Designing a nanobody against the adaptor protein ClpS

The target was ClpS from Phycisphaerales, an adaptor that delivers substrates to the ATP-dependent Clp protease. The site was a helical surface on which hydrophobic side chains lay among charged ones.

Target sequence: MNESEMNPEQPKEKPGGSDRGESTTTAVREKQAEKAPARVDQLPPFRVILHNEDTNDMDHVVETVVALTPHGRTRAVDIMLTAHTRGLATLLVTHRERAELYVEQLRSKKLTVTMERTI

The binder was a nanobody of 120 residues, which began as: QVQLQESGGGSVQAGGSLRLSCVASGSIYRIFFMDWYRQAPGKQRELVAGISSGGKPEYGDFVKGRFTISRDNAKNTVYLQMDSLKPEDTAVYYCAALILLPSGTAYQYWGHGTQVTVSS

Predicted starting complex, target first:
């Protein structure tokens, strides 16, 4: 059970928990796809994945995710716990160049991160 | 159950100092962040300062230079040293913390608040 006391408007500035499905983008692309060109989306999104590892302290993972991604504190903890319990967690989905930058920056802070193309 | 208890609020003349404390108690596995927020009447609650378990502080823009946040992890306690107080610092100050429970779930907790009043 999630238990929030009376809360302020926003405890932290980073836009935490605002990961979006691609539904709005998909809706626009669906209309274009009806024209039967090669493809609706020529730059497929990539999933940036955090992997569990025994060497990093939980606090380090959380602080690094908050510092280097758009996630706020609550979302960063949730992502870290998911990686801890399930072996991996999706950090974000974005286009190739941004995903590559995230991977480089997160690895520079000793996190185990990969990227993969979404379908 | 987790509780946050603030203390150290009160009344002081402008230019004075106060030190707030907040203790987290209960069934706690880890505290990731401890923060101070404040809310004056008719205004939105705003971050005053926050500090990670590693001791990295963060301050609201209006506070830089006058307040110092610190944390004692062994006591699950966060402090706010407030110097050079101004009447516009008058507000209820709230402790907040992002706490991992032994169950494996993390939640944001809030204290009851402590009144700080700064007179001219």
């Amino acid at each position: 059970m999630n238990e929030s006391e009376m809360n302020p408007e926003q405890p932290k500035e980073k836009p935490g928990g605002s990961d979006r499905g691609e539904s709005t983008t998909t809706a626009v692309r669906e209309k274009q796809a009806e024209k039967a060109p090669a493809r609706v989306d020529q730059l497929p999104p990539f999933r940036v994945i955090l992997h569990n590892e025994d060497t990093n302290d939980m606090d380090h993972v959380v602080e690094t995710v908050v510092a280097l991604t758009p996630h706020g504190r609550t979302r960063a903890v949730d992502i870290m716990l998911t990686a801890h319990t399930r072996g991996l967690a999706t950090l974000l989905v974005t286009h190739r160049e941004r995903a590559e930058l995230y991977v480089e920056q997160l690895r520079s802070k000793k996190l185990t991160v990969t990227m993969e193309r979404t379908i | 159950q987790v509780q946050l208890q603030e203390s150290g609020g009160g009344s002081v003349q402008a230019g004075g100092s106060l030190r707030l404390s907040c203790v987290a108690s209960g069934s706690i596995y880890r505290i990731f962040f401890m923060d101070w927020y404040r809310q004056a009447p008719g205004k939105q609650r705003e971050l005053v300062a926050g500090i990670s378990s590693g001791g990295k502080p963060e301050y609201g823009d209006f506070v830089k230079g006058r307040f110092t946040i610190s944390r004692d992890n062994a006591k699950n306690t966060v402090y706010l040293q407030m110097d050079s107080l101004k009447p516009e610092d008058t507000a209820v100050y709230y402790c907040a913390a992002l706490i991992l429970l032994p169950s494996g779930t993390a939640y944001q907790y809030w204290g009851h608040g402590t009144q700080v009043t700064v007179s001219s």

Residues are numbered sequentially along each chain, not by an antibody scheme. All structures and binding outcomes described here were computed predictions, and none was measured.

On the target, Met58, Val62, Val77, Met80 and Leu81 supplied the hydrophobic surface, Asp57, Asp59 and Glu63 the negative charge, and Arg73 a positive charge. The nanobody met them with its binding loops, CDR1, CDR2 and CDR3. Each new design was made from the running best, initially the starting sequence, and compared with it.

The first design carried R30K in CDR1, where the binder's Arg30 formed salt bridges with target Asp57 and Asp59 and rested against Met58. In the prediction, this variant looked like neither a better nor a worse binder than the running best, and it was set aside. Lys30 kept only the bridge to Asp59, which suggested that a positive charge reaching that aspartate was enough here.

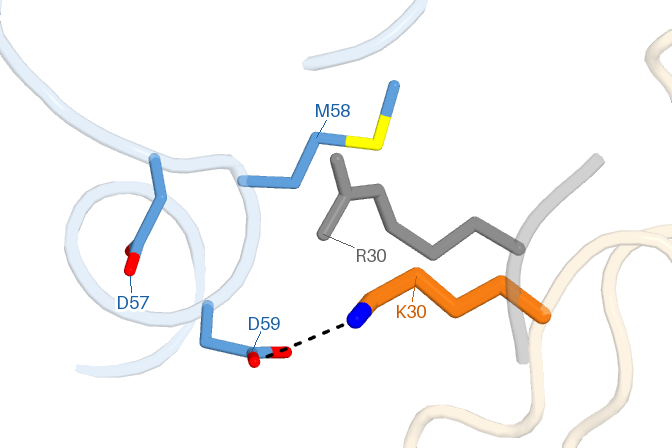
R30K beside target Asp57, Met58 and Asp59, with the old side chain in gray, the new one in orange and target residues in blue. Here and below, any dashes link polar atoms that lie close in one sampled model; a bond that most other predictions lack is treated as absent in the text.

The mutation F33N replaced a CDR1 phenylalanine that lay against target Val62 and Arg73. The result was a large loss of predicted affinity. The variant could not be placed on the target with confidence, so no new contacts could be read. A small polar amide was probably a poor substitute for a ring that covered both a valine and the long arginine side chain.

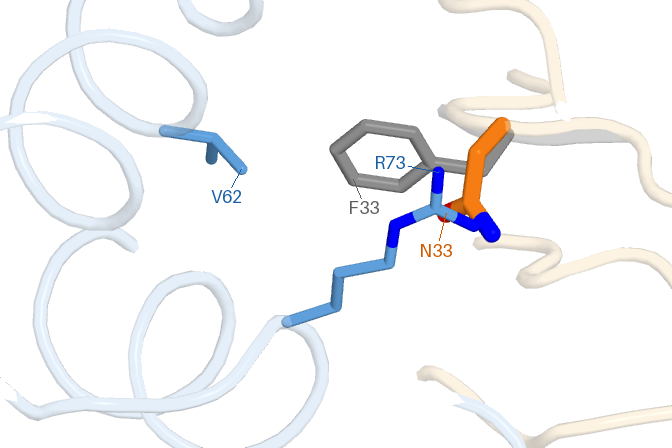
F33N laid onto the earlier pose, with target Val62 and Arg73.

In CDR3, L98E put an acid in place of a leucine that touched target Arg73 and Val77. It seemed to leave predicted affinity far lower. No reliable pose emerged. Although glutamate can pair with arginine, the likely cost of burying a charge beside Val77 may have outweighed any such attraction.

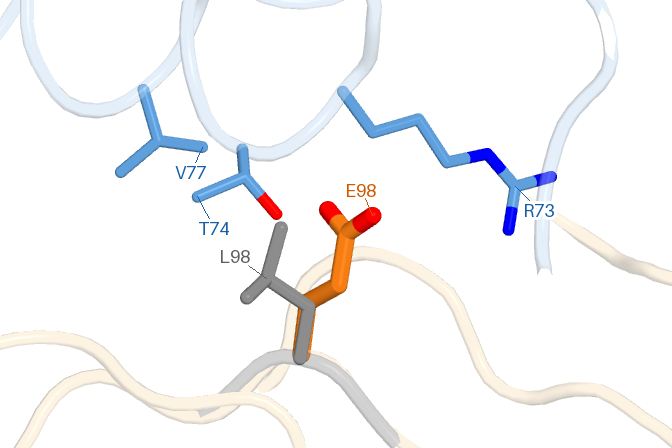
L98E laid onto the earlier pose, with target Arg73, Thr74 and Val77.

The next design, F33D, exchanged the binder's ring on target Val62 and Arg73 for aspartate. For modelled binding, this was strongly detrimental. The binder's placement was again uncertain. Taken with the asparagine result, this suggested that position 33 needed a broad packing surface, for which a charge complementary to Arg73 could not compensate.

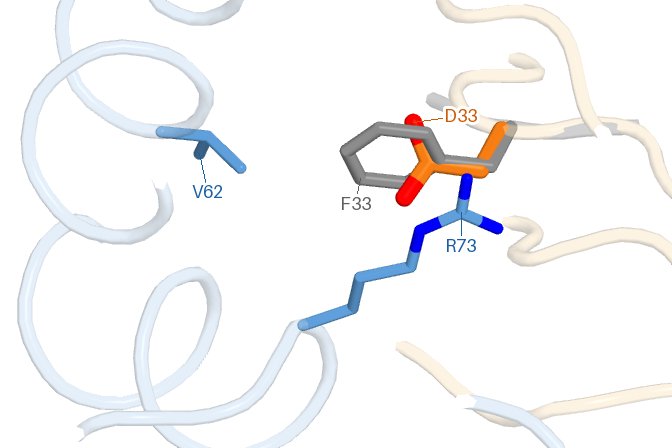
F33D laid onto the earlier pose, with target Val62 and Arg73.

F32Y added a hydroxyl to the neighbouring CDR1 ring, which sat among target Met58, Val62, Val77 and Met80. The variant was predicted to be a worse binder than the running best. The nanobody adopted a different pose, with Tyr32 against target Leu101 and Gln105. The original hydrophobic cluster presumably offered the hydroxyl too little room or no hydrogen-bonding partner.

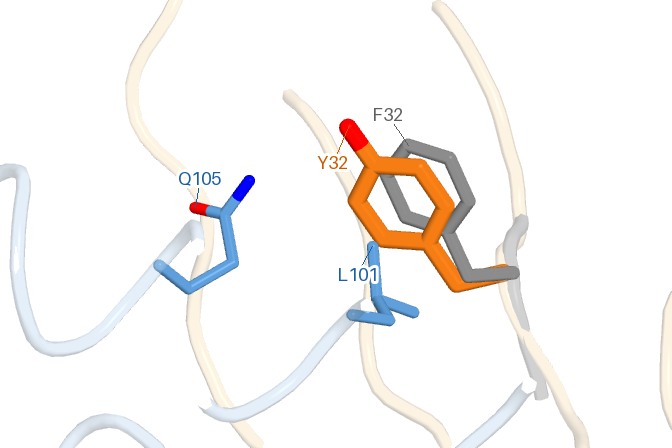
F32Y with target Leu101 and Gln105, the old binder laid onto the new pose.

L100G removed a CDR3 side chain that leaned on target Leu81. Predicted affinity fell. Gly100 made no lasting contact and the pose shifted, separating binder Phe32 from target Val62. The hydrogen bond from binder Ser52 to target Glu63 and the salt bridge from binder Glu58 to target Arg73 also disappeared. The leucine may therefore have helped to hold the other loops in register.

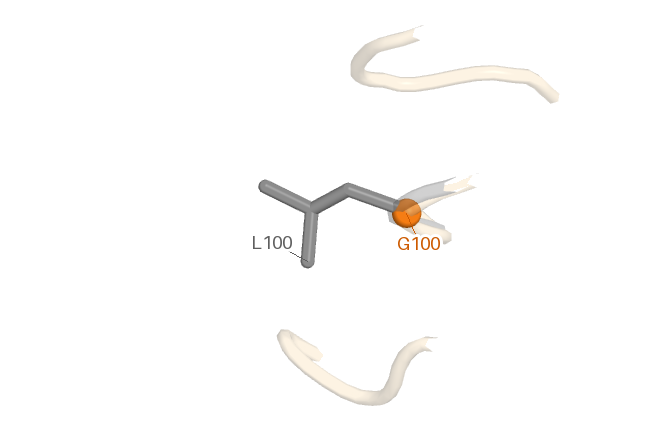
L100G, the old binder laid onto the new pose, with no target residue near enough to draw.

The double mutation F32V/L98R shrank the binder's ring among target Met58, Val62, Val77 and Met80, and put a positive charge where leucine had met target Arg73 and Val77. The pair appeared to leave computed affinity much lower. No dependable complex was obtained. Lost hydrophobic packing and repulsion from Arg73 were both plausible causes, but their effects could not be separated.

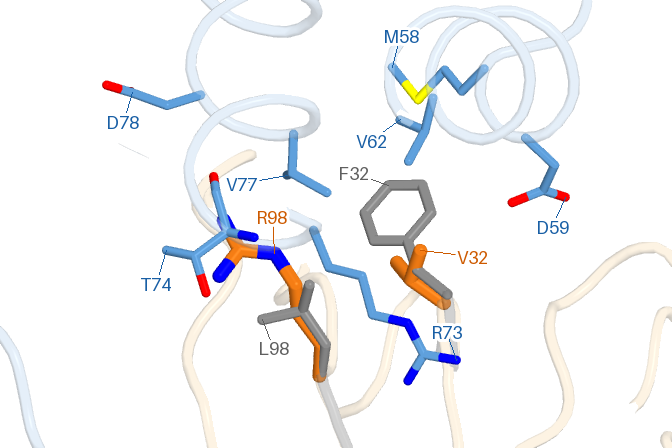
F32V/L98R laid onto the earlier pose, with target residues including Met58, Val62, Arg73 and Val77.

F33V/D35R changed two CDR1 residues, Phe33, which covered target Val62 and Arg73, and Asp35, which formed a salt bridge with that same arginine. For predicted binding, the combination was severely detrimental. The variant had no well-defined position on the target. Reversing the charge probably turned attraction into repulsion, though the smaller side chain at position 33 could also have been responsible.

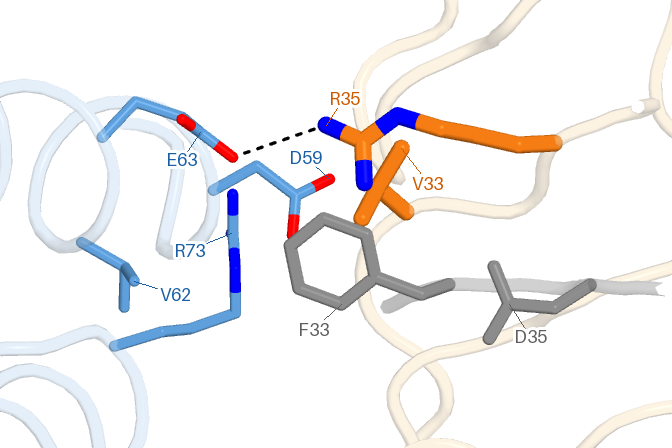
F33V/D35R with target Asp59, Val62, Glu63 and Arg73.

R30G stripped away the binder's arginine that bridged to target Asp57 and Asp59 and touched Met58. As modelled, this variant looked like a worse binder than the running best. Gly30 held no consistent contact, the pose moved, and binder Glu58 lost its bridge to target Arg73. Since lysine had been tolerated, the useful feature was probably a long, positively charged side chain.

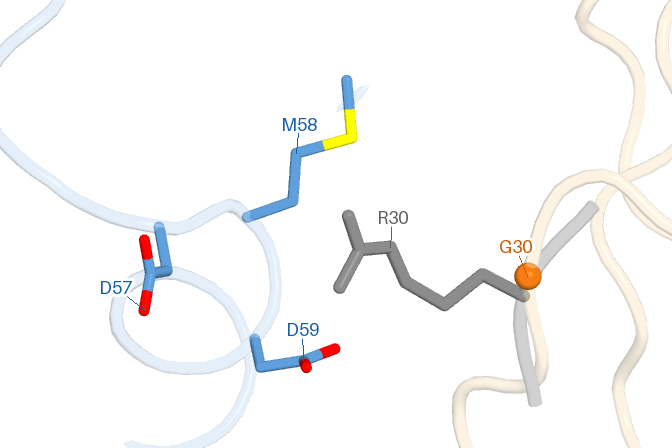
R30G with target Asp57, Met58 and Asp59.

F32L/Y107V replaced the binder's ring on target Met58, Val62, Val77 and Met80, together with a CDR3 tyrosine that had no persistent contact with the target. This design brought a large drop in predicted affinity. It yielded no trustworthy pose, and by itself it could not show which mutation was to blame.

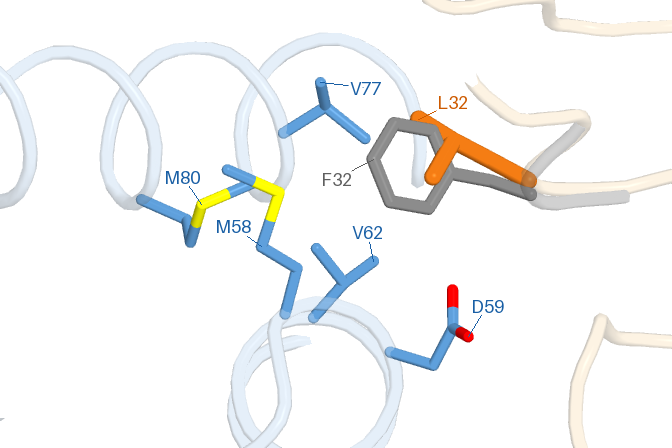
F32L laid onto the earlier pose, with target Met58, Asp59, Val62, Val77 and Met80.

F32L was then made alone, changing only the ring in that methionine and valine cluster. It seemed to leave predicted affinity lower than that of the running best. The binder settled differently, with Leu32 against target Gln105. Leucine, tyrosine and valine had now all appeared in poorer designs, suggesting that the cluster suited the size, flatness and nonpolar edge of phenylalanine. The loss was milder than with F32L/Y107V, so binder Tyr107 may have contributed indirectly, perhaps by supporting its loop.

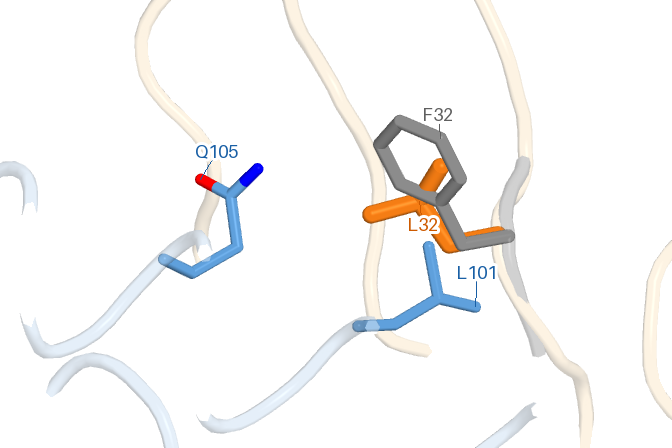
F32L with target Leu101 and Gln105, the old binder laid onto the new pose.

R30K/F33Y altered both the binder's arginine at target Asp57, Met58 and Asp59 and its ring on target Val62 and Arg73. For predicted binding, the pair was beneficial, and this design became the running best. Lys30 bridged to Asp59 and touched Met58, while Tyr33 kept the ring's former partners. The pose shifted, and binder Leu100 gained contact with target Met58. Because R30K alone had been neutral, the tyrosine was the likelier source of the gain, at least alongside lysine. It preserved the aromatic surface that asparagine, aspartate and valine lacked, although the contacts revealed no specific role for its hydroxyl.

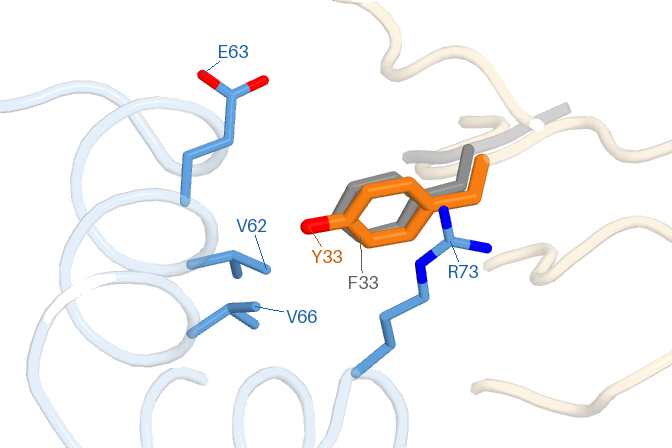
F33Y with target Val62, Glu63, Val66 and Arg73.

On this new background, D35W/K56R replaced the binder's aspartate paired with target Arg73 and a CDR2 lysine that had no regular target partner. The variant was modelled as a far worse binder than the running best. Its position could not be established. Trading a salt bridge for a bulky indole was the more obvious explanation, but K56R was never examined alone.

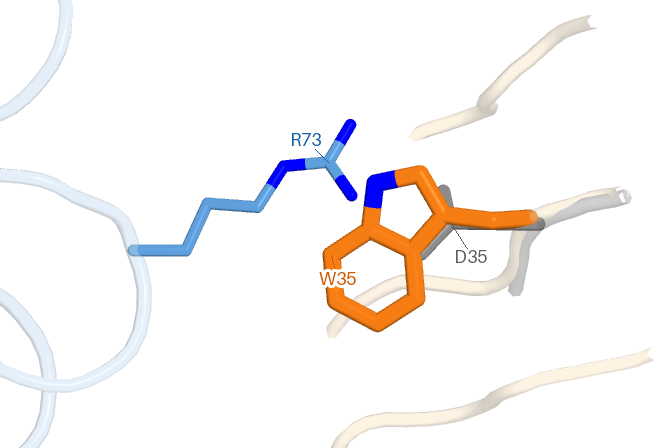
D35W laid onto the earlier pose, with target Arg73.

L100K introduced a charge at the CDR3 leucine that now touched both Met58 and Leu81 of the target. The outcome was a loss of predicted affinity. The pose changed, and Lys100 found no stable partner. As with glycine, the likely cause was the removal of a nonpolar side chain suited to this hydrophobic surface.

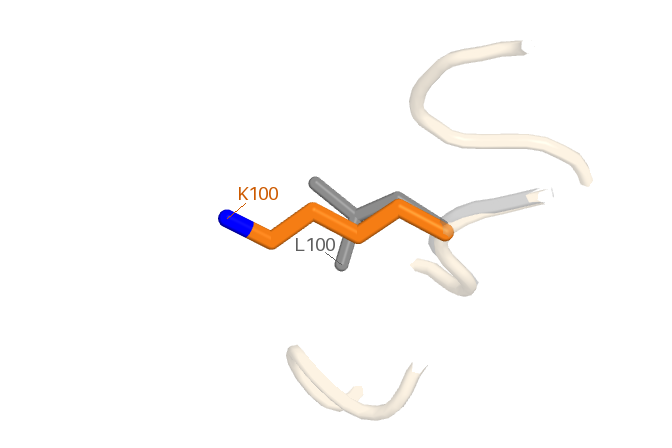
L100K, the old binder laid onto the new pose, with no target residue near enough to draw.

G54L added a side chain in CDR2, where glycine only grazed target Glu63. It appeared to leave predicted affinity higher, and the design, still carrying R30K/F33Y, became the running best. Leu54 lay against target Asp59 and Glu63, and binder Lys30 now packed against Asp59 as well as pairing with its charge. The leucine probably filled unused space, since even acidic residues have methylene groups on which a nonpolar side chain can rest.

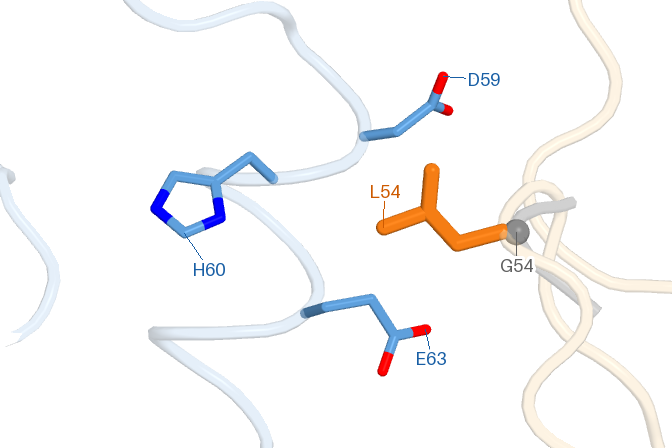
G54L with target Asp59, His60 and Glu63.

F32L/D35N changed the binder's ring among target Met58, Val62, Val77 and Met80 and neutralized its aspartate facing target Arg73. For computed binding, this was highly detrimental. No convincing pose was found. F32L alone had cost less, hinting that the charge at position 35 mattered too, though that comparison came from an earlier background.

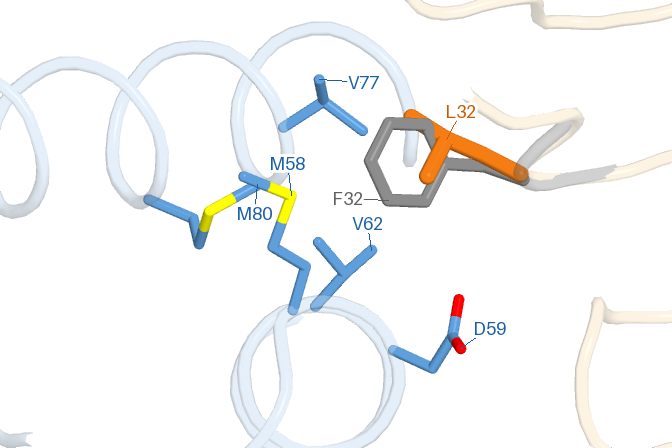
F32L laid onto the earlier pose, with target Met58, Asp59, Val62, Val77 and Met80.

The best design overall was R30K/F33Y/G54L. It was predicted to bind far better than the starting nanobody, with moderate confidence in the modelled interface.

Final sequence: QVQLQESGGGSVQAGGSLRLSCVASGSIYKIFYMDWYRQAPGKQRELVAGISSLGKPEYGDFVKGRFTISRDNAKNTVYLQMDSLKPEDTAVYYCAALILLPSGTAYQYWGHGTQVTVSS

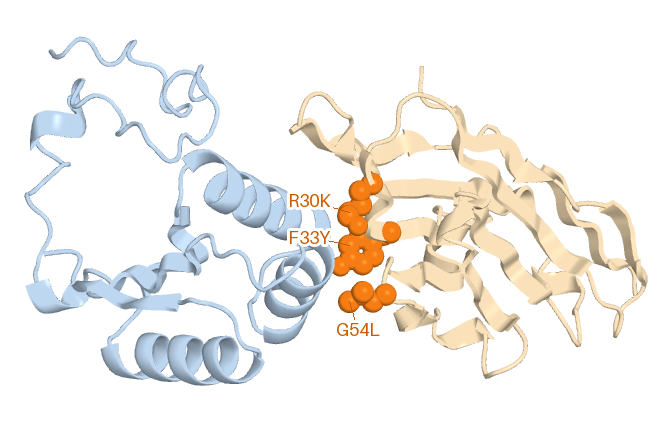
The whole final complex, with the target in pale blue, the binder in pale orange and the side chains that differ from the start as orange spheres.

The predictions favored a binder with a closely fitted hydrophobic centre. That meant phenylalanine at position 32 for target Met58, Val62, Val77 and Met80, and an aromatic ring at 33, apparently best as tyrosine, over target Val62 and Arg73. Leucines extended the packing, from position 98 to target Arg73, from 100 to target Met58 and Leu81, and from 54 to target Asp59 and Glu63.

Around this centre they favored complementary charges, with lysine or arginine at binder position 30 for target Asp59 and probably aspartate at 35 for target Arg73, although position 35 was only ever changed in combination. Binder Glu58 also paired with target Arg73, and binder Ser52 and Ser53 hydrogen-bonded to target Glu63 and Asp59 respectively, but these were never varied. The changes to avoid, by these predictions, were replacing Phe32, putting small polar residues at 33, placing charges at 98 or 100, cutting 30 or 100 back to glycine, and probably giving up the acid at 35.